User: The target is a STAS domain-containing protein from an Armatimonadota bacterium.

Target sequence: MMPNDDAFTTWISTLDDAPVAIVYLCGELDTAGVTLLLADLKEVINGNRSILFDAHLLSYIDATGLSALSSVQKALKDTGRGACIVGAHGLLERILVLSGAEGVFKRYETADEAIAEVGNPGW

Starting minibinder: SEEIFELLVEVNQELAAFLQRIIERLREEGGDEDDIDEAERMKAKLLANPDDEDVMEEANELIERFLN

The predicted pose of the binder on its target:
């Protein structure tokens, strides 16, 4: 058992043929993870791409974690961009309902579904 | 680092909004007035301390109690 190995990580893949960055969320997105996430996303937020949050590997998220995703979405919206979520499951689905935020993010099962709709209203 | 600070302030505001939605739900459902008062105080504390991660964690602990 290695409790210190449960750090939140992200990685980012930018697409050549769509104005989208895929942000993979891995591990536990709590208050400590939020600081790491925002540091990793700084350049994407300041750029010109919309964000696809891939949550397939997200094992835990709390209210601060969801609030961070929402704050990123608002920052992108201010510049005509959007953020969506693919692979929402478990705690993320539950906290979206509790927060009343299930309508804030367009949600898709796969990245291909999300990418096919990029540029559409509401994305 | 100053860009991170600004983003954390926005996260704090979204967390306060999350608490506000919980407060509204508790009022609609006839929830415990002590719970509503506690949530109101936590919201005020968040807004008074816009980049304090310890205050954010305190808010998370309160919200988890409502999730049970």

Model: All structures and outcomes here are computed predictions, untested by experiment.

User: What happens with Glu14 to Tyr, in the binder's first helix? The glutamate touches the target's Ser67, Ser70 and Ser71 and forms a salt bridge with Lys74.

Model: The calculation disfavors it. Tyrosine reaches the same residues but loses the salt bridge. A long, flexible acid probably suits this polar patch better than a ring.

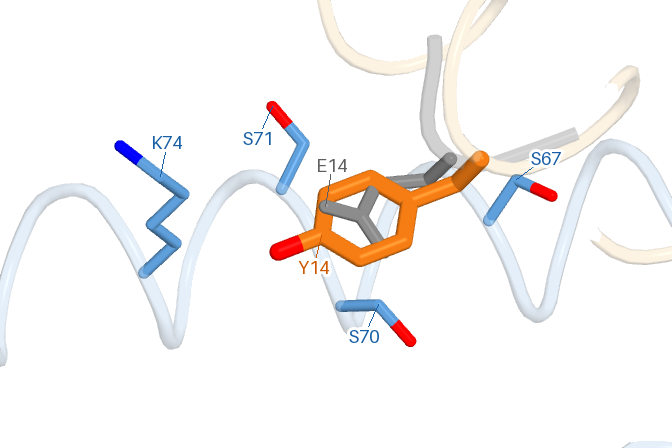
Glu14 to Tyr beside target Ser67, Ser70, Ser71 and Lys74, with the old side chain gray, the new one orange and target residues blue. Each close-up shows one of several predicted models, with close polar atoms joined by dashes; the text goes by what most predictions agree on, which may be fewer bonds.

User: And Phe18 to Tyr? That ring lies against the target's Ala63, Leu66, Ile95, Leu98 and Ser99.

Model: This is disfavored too. Tyrosine only grazes Ala63 and Ser99, suggesting that the largely hydrophobic pocket cannot accommodate the added hydroxyl.

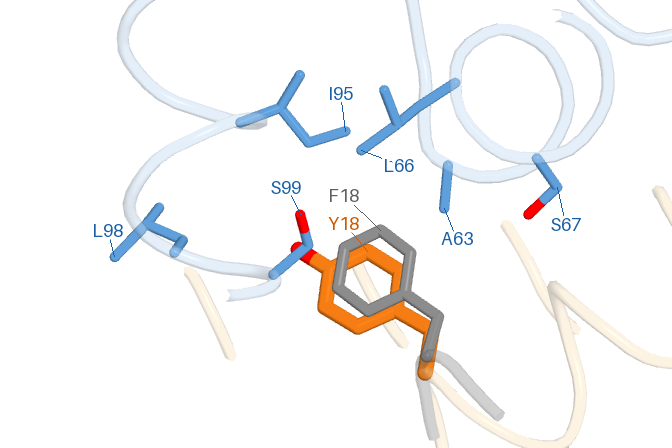
Phe18 to Tyr near target Ala63, Leu66, Ile95, Leu98 and Ser99.

User: Arg25 touches target Leu98 and hydrogen-bonds to its backbone. What about Arg25 to Lys?

Model: The calculation has no preference, so the starting sequence remains the working design. Lysine just brushes target Val97 and Leu98, so the lost hydrogen bond seems to matter little.

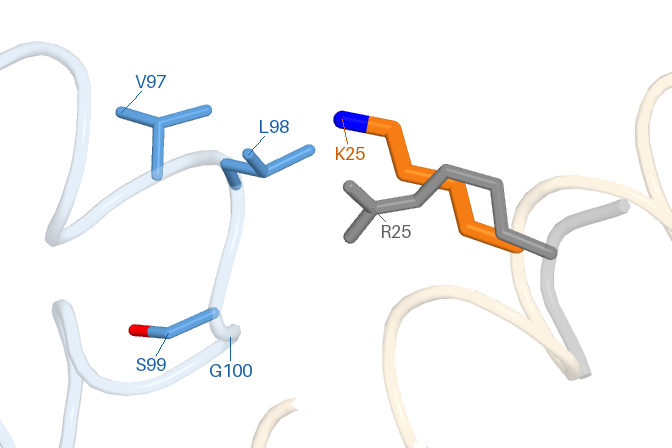
Arg25 to Lys beside target Val97 and Leu98.

User: Suppose Glu14 to His, at the target's serines and Lys74, comes with Phe18 to Ile, in the hydrophobic pocket.

Model: The pair is disfavored. Histidine keeps only Ser67 and Ser70, and isoleucine only Ser99. Either the thinner polar contact or the emptier pocket could be responsible.

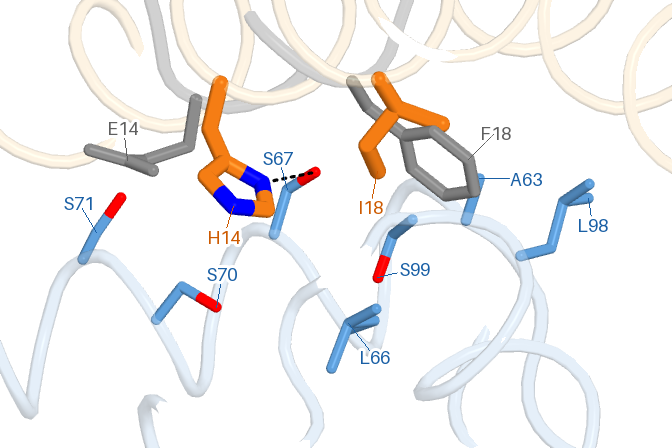
Glu14 to His and Phe18 to Ile near target Leu66, Ser67, Ser70, Leu98 and Ser99.

User: How does Phe18 to Arg fare in that same pocket?

Model: It is strongly disfavored, and the binder has no reliable predicted placement. Burying a charge among hydrophobic side chains is probably too costly.

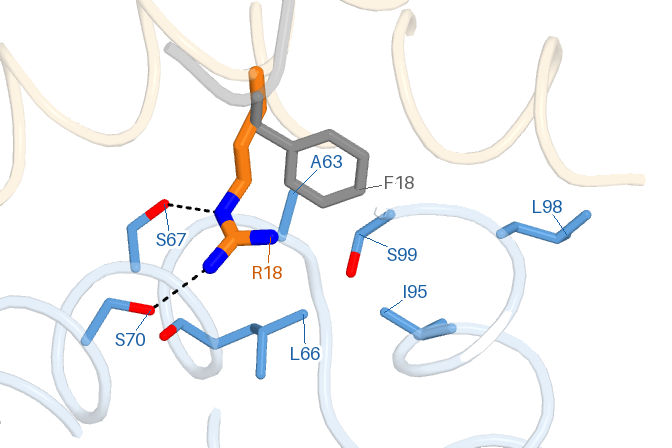
Phe18 to Arg near target Ala63, Leu66, Ile95 and Leu98.

User: In the binder's third helix, Glu53 touches target Thr31 and hydrogen-bonds to Thr35, while Leu67 touches Leu98 and has a backbone hydrogen bond with Arg94. What about Glu53 to Leu with Leu67 to Thr?

Model: The calculation favors the pair, and both enter the working design. Leu53 rests against both target threonines, whose methyl groups may suit a nonpolar neighbor. Thr67 keeps the Arg94 bond but loses Leu98. Neither change can be credited alone.

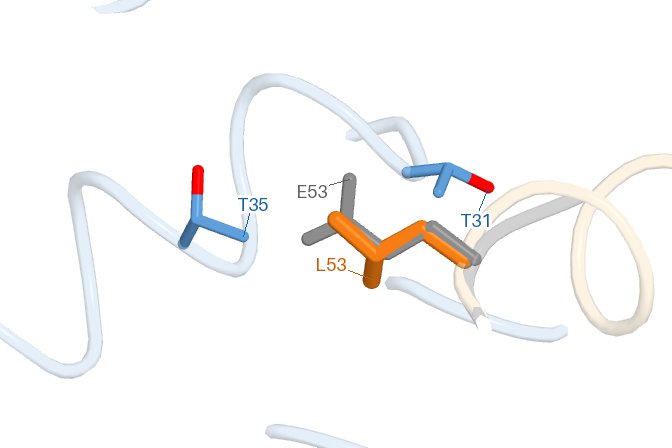
Glu53 to Leu beside target Thr31 and Thr35.

User: Next come Glu10 to Val and Glu64 to Gln. Glu10 grazes target Ser71 and Lys74, and Glu64 hydrogen-bonds to Tyr60.

Model: They are neither favored nor disfavored, and are not kept. Valine settles against Ser71 and glutamine preserves the Tyr60 bond, so neither charge appears essential.

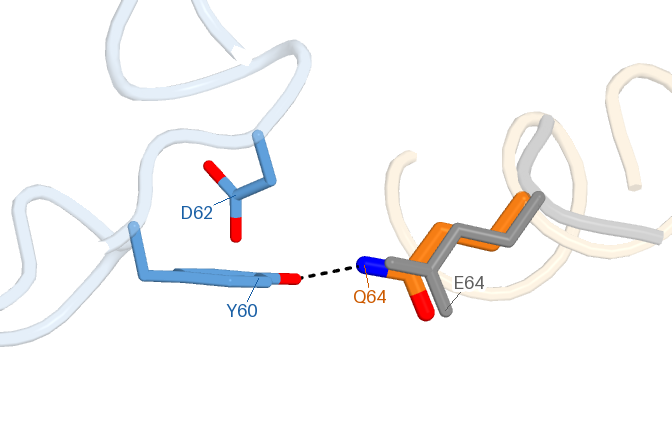
Glu64 to Gln beside target Tyr60 and Asp62.

User: Leu15 touches target Ala63 and has a backbone hydrogen bond with Ser67. What does Leu15 to Trp do?

Model: The calculation disfavors it heavily and yields no dependable arrangement of the complex. There is probably too little room against the target helix for so large a ring.

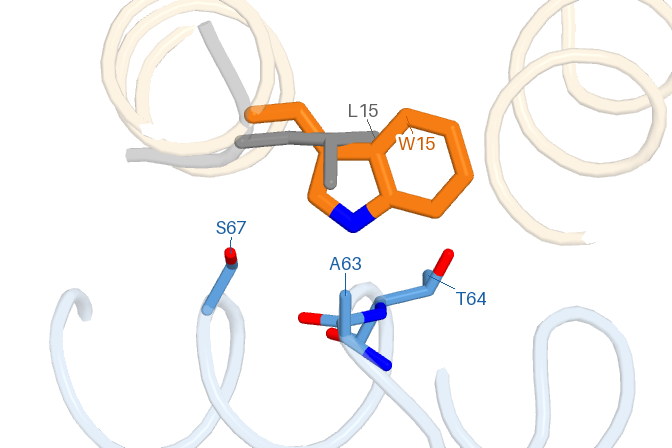
Leu15 to Trp near target Ala63, Thr64 and Ser67.

User: And Asn60 to Leu? The asparagine hydrogen-bonds to target Asp62 and the backbone of Ala63 and Thr64.

Model: This design is also strongly disfavored, with its docking left uncertain. Backbone groups at the start of a helix need hydrogen-bond partners, and leucine, though similar in size, would likely cover them without satisfying them.

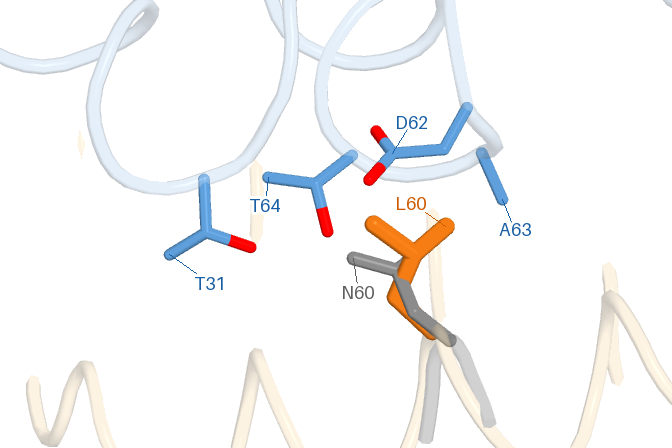
Asn60 to Leu, overlaid on the earlier pose, near target Asp62, Ala63 and Thr64.

User: What about Phe18 to Met with Leu62 to Ala? Phe18 now touches target Ala63, Ile95, Leu98 and Ser99, while Leu62 has no consistent target contact.

Model: Together they are disfavored. Methionine reaches Ala63, Leu66 and Ser99 but misses Ile95 and Leu98, and the binder's Ala62 stays clear of the target. Poorer pocket filling is plausible, though this design cannot separate the changes.

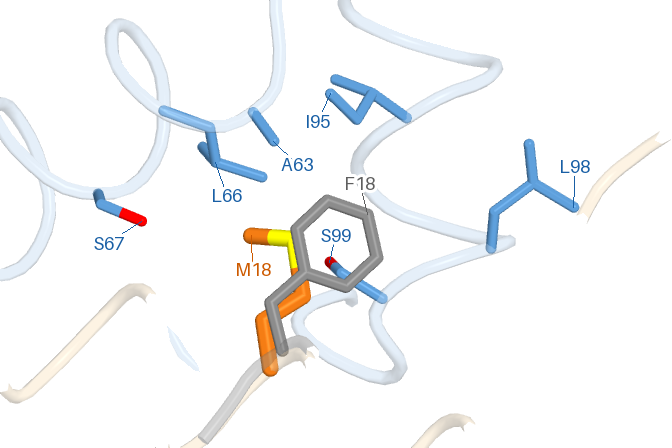
Phe18 to Met near target Ala63, Leu66, Ile95, Leu98 and Ser99.

User: Does Glu14 to Asn alter things, given the glutamate's reach across the target's serines to Lys74?

Model: Yes, the calculation disfavors it. Asparagine contacts only Ser67, hydrogen-bonding to its backbone, and seems too short to span the patch.

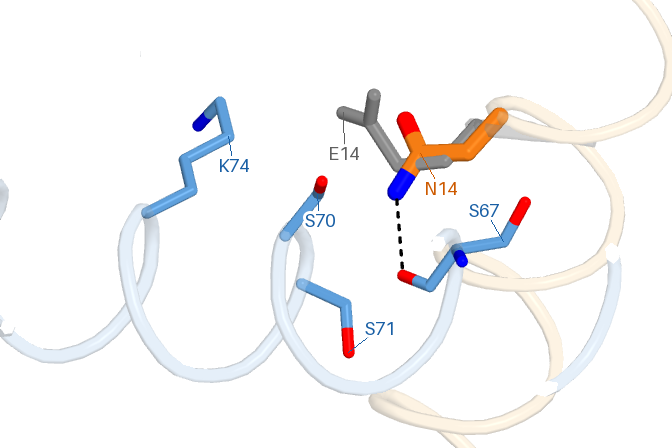
Glu14 to Asn beside target Ser67, Ser70, Ser71 and Lys74.

User: Near the binder's N-terminus, Glu3 touches target Lys42 and hydrogen-bonds to Asn46. How does Glu3 to Leu do?

Model: It is favored and joins the working design. Leucine gives up Asn46 and nestles against Ile45 and Lys42, where hydrophobic contact probably outweighs an exposed hydrogen bond. The binder's Glu10 also comes to rest against target Ser71 and Lys74.

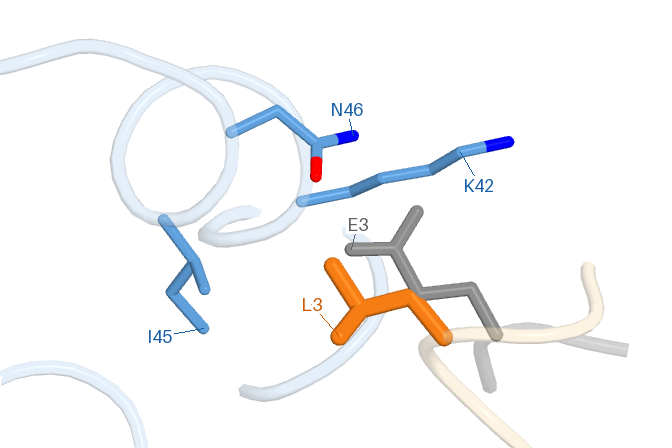
Glu3 to Leu beside target Lys42, Ile45 and Asn46.

User: Consider Val11 to Gln with Asn68 to Tyr. Val11 sits against target Ser67 and Ala68, and the binder's terminal Asn68 skims Arg94.

Model: The calculation disfavors the combination despite its new contacts. Glutamine hydrogen-bonds to target Ser67 and the Thr64 backbone, and tyrosine reaches Ile95 and Leu98. However, binder Leu53 loses both threonines. Burying a polar amide may be costly, but either change could be the cause.

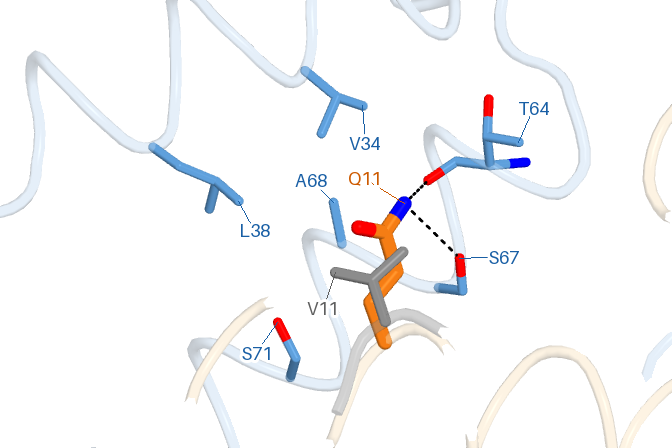
Val11 to Gln near target Thr64, Ser67 and Ala68.

User: What about Glu64 to Pro, at the residue that hydrogen-bonds to target Tyr60?

Model: That is disfavored. Proline makes no lasting target contact, binder Ile63 loses target Ala63, and binder Thr67 loses its Arg94 bond. Proline probably distorts the end of the third helix.

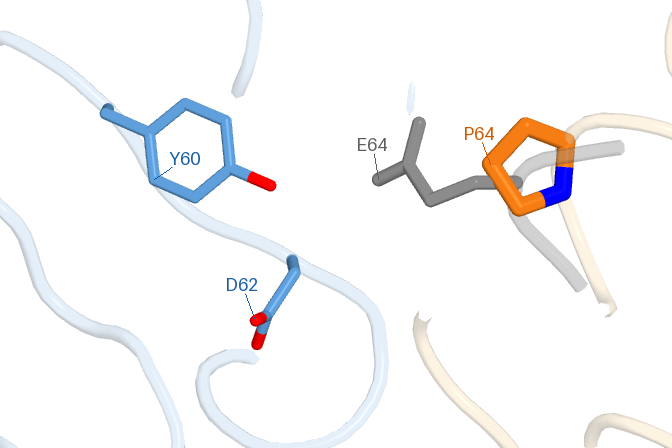
Glu64 to Pro near target Tyr60 and Asp62.

User: In the working design, Glu14 touches just target Ser67 and Ser70. And Glu14 to Asp?

Model: The calculation disfavors it, even though aspartate forms a salt bridge with Lys74. It loses Ser70, and binder Leu15 loses its backbone bond with Ser67. Charge alone seems insufficient without glutamate's length.

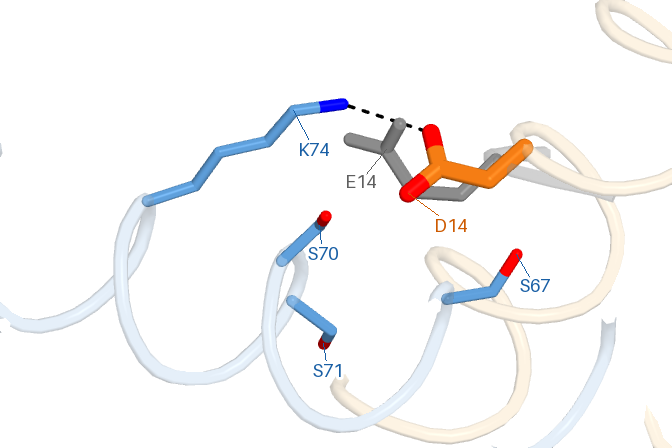
Glu14 to Asp beside target Ser67, Ser70 and Lys74.

User: Leu15 now lies against target Ala63 and Thr64, with its backbone bonded to Ser67. How about Leu15 to Phe?

Model: It is disfavored by a wide margin. Phenylalanine keeps those contacts, so they do not explain the result. As with tryptophan, bulk may be the problem, and the binder's Leu3 and Glu10 do lose target Ile45 and Lys74, respectively.

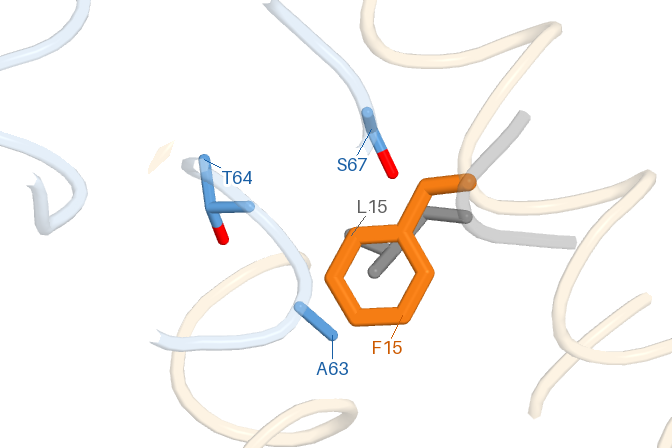
Leu15 to Phe near target Ala63, Thr64 and Ser67.

User: What does Phe18 to Met do alone, where the ring touches target Ala63, Ile95, Leu98 and Ser99?

Model: The calculation strongly disfavors it. Only Ala63 and Ser99 remain in contact. Being hydrophobic is apparently not enough, and the pocket seems to need phenylalanine's broad, flat shape.

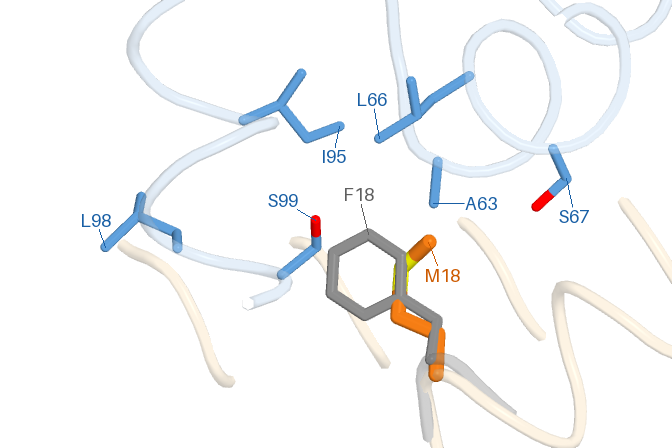
Phe18 to Met near target Ala63, Ile95, Leu98 and Ser99.

User: And Glu64 to Met, in place of the glutamate bonded to target Tyr60?

Model: This change is favored and carried into the working design. Methionine leaves Tyr60 and lies against Asp62, Ala63 and Ile95, likely extending the hydrophobic contact around binder Phe18. Since glutamine made no difference alongside the Glu10 change, that fit probably matters more than removing the charge.

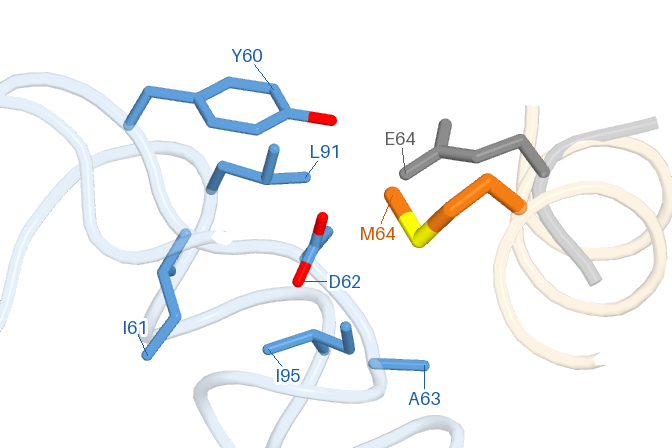
Glu64 to Met near target Tyr60, Asp62, Ala63 and Ile95.

User: What about Phe18 to Glu, in the pocket formed by target Ala63, Ile95, Leu98 and Ser99?

Model: It is heavily disfavored. The binder adopts a different pose, with the glutamate forming a salt bridge to target Arg94. The pocket probably tolerates a negative charge as poorly as a positive one.

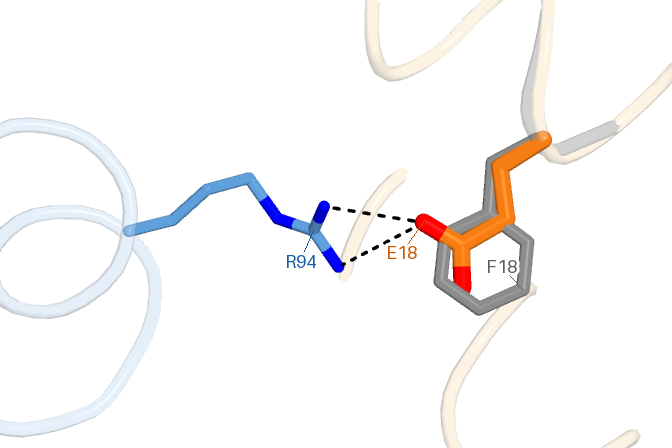
Phe18 to Glu near target Arg94, with the old binder overlaid on the new pose.

User: Which design is best overall?

Model: The one combining Glu3 to Leu, Glu53 to Leu, Glu64 to Met and Leu67 to Thr. The calculation greatly favors it over the start and predicts its interface with confidence.

Final sequence: SELIFELLVEVNQELAAFLQRIIERLREEGGDEDDIDEAERMKAKLLANPDDLDVMEEANELIMRFTN

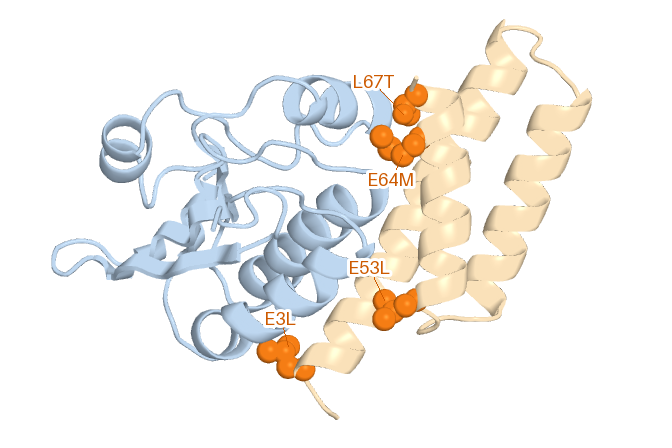
The final complex, with the target pale blue, the binder pale orange and the changed side chains as orange spheres.

User: What does this target want from a binder?

Model: The predictions favor keeping Phe18 in the pocket around target Ala63, Ile95 and Leu98, Leu15 against Ala63 and Ser67, and Asn60 hydrogen-bonded to Asp62 and the backbone beyond it. At the target's serines, Glu14 is preferred to shorter or ring-bearing residues.

Around that core, they favor nonpolar side chains, with Leu3 against target Lys42 and Ile45, and Met64 against Ala63 and Ile95. Leu53, by target Thr35, is supported only together with Thr67. Binder positions 10 and 25 appear more tolerant.

The predictions argue against charged, hydroxyl-bearing or slimmer replacements for Phe18, aromatic bulk at position 15, a nonpolar residue at 60 and proline at 64. A new hydrogen bond or salt bridge does not by itself make a design more favored.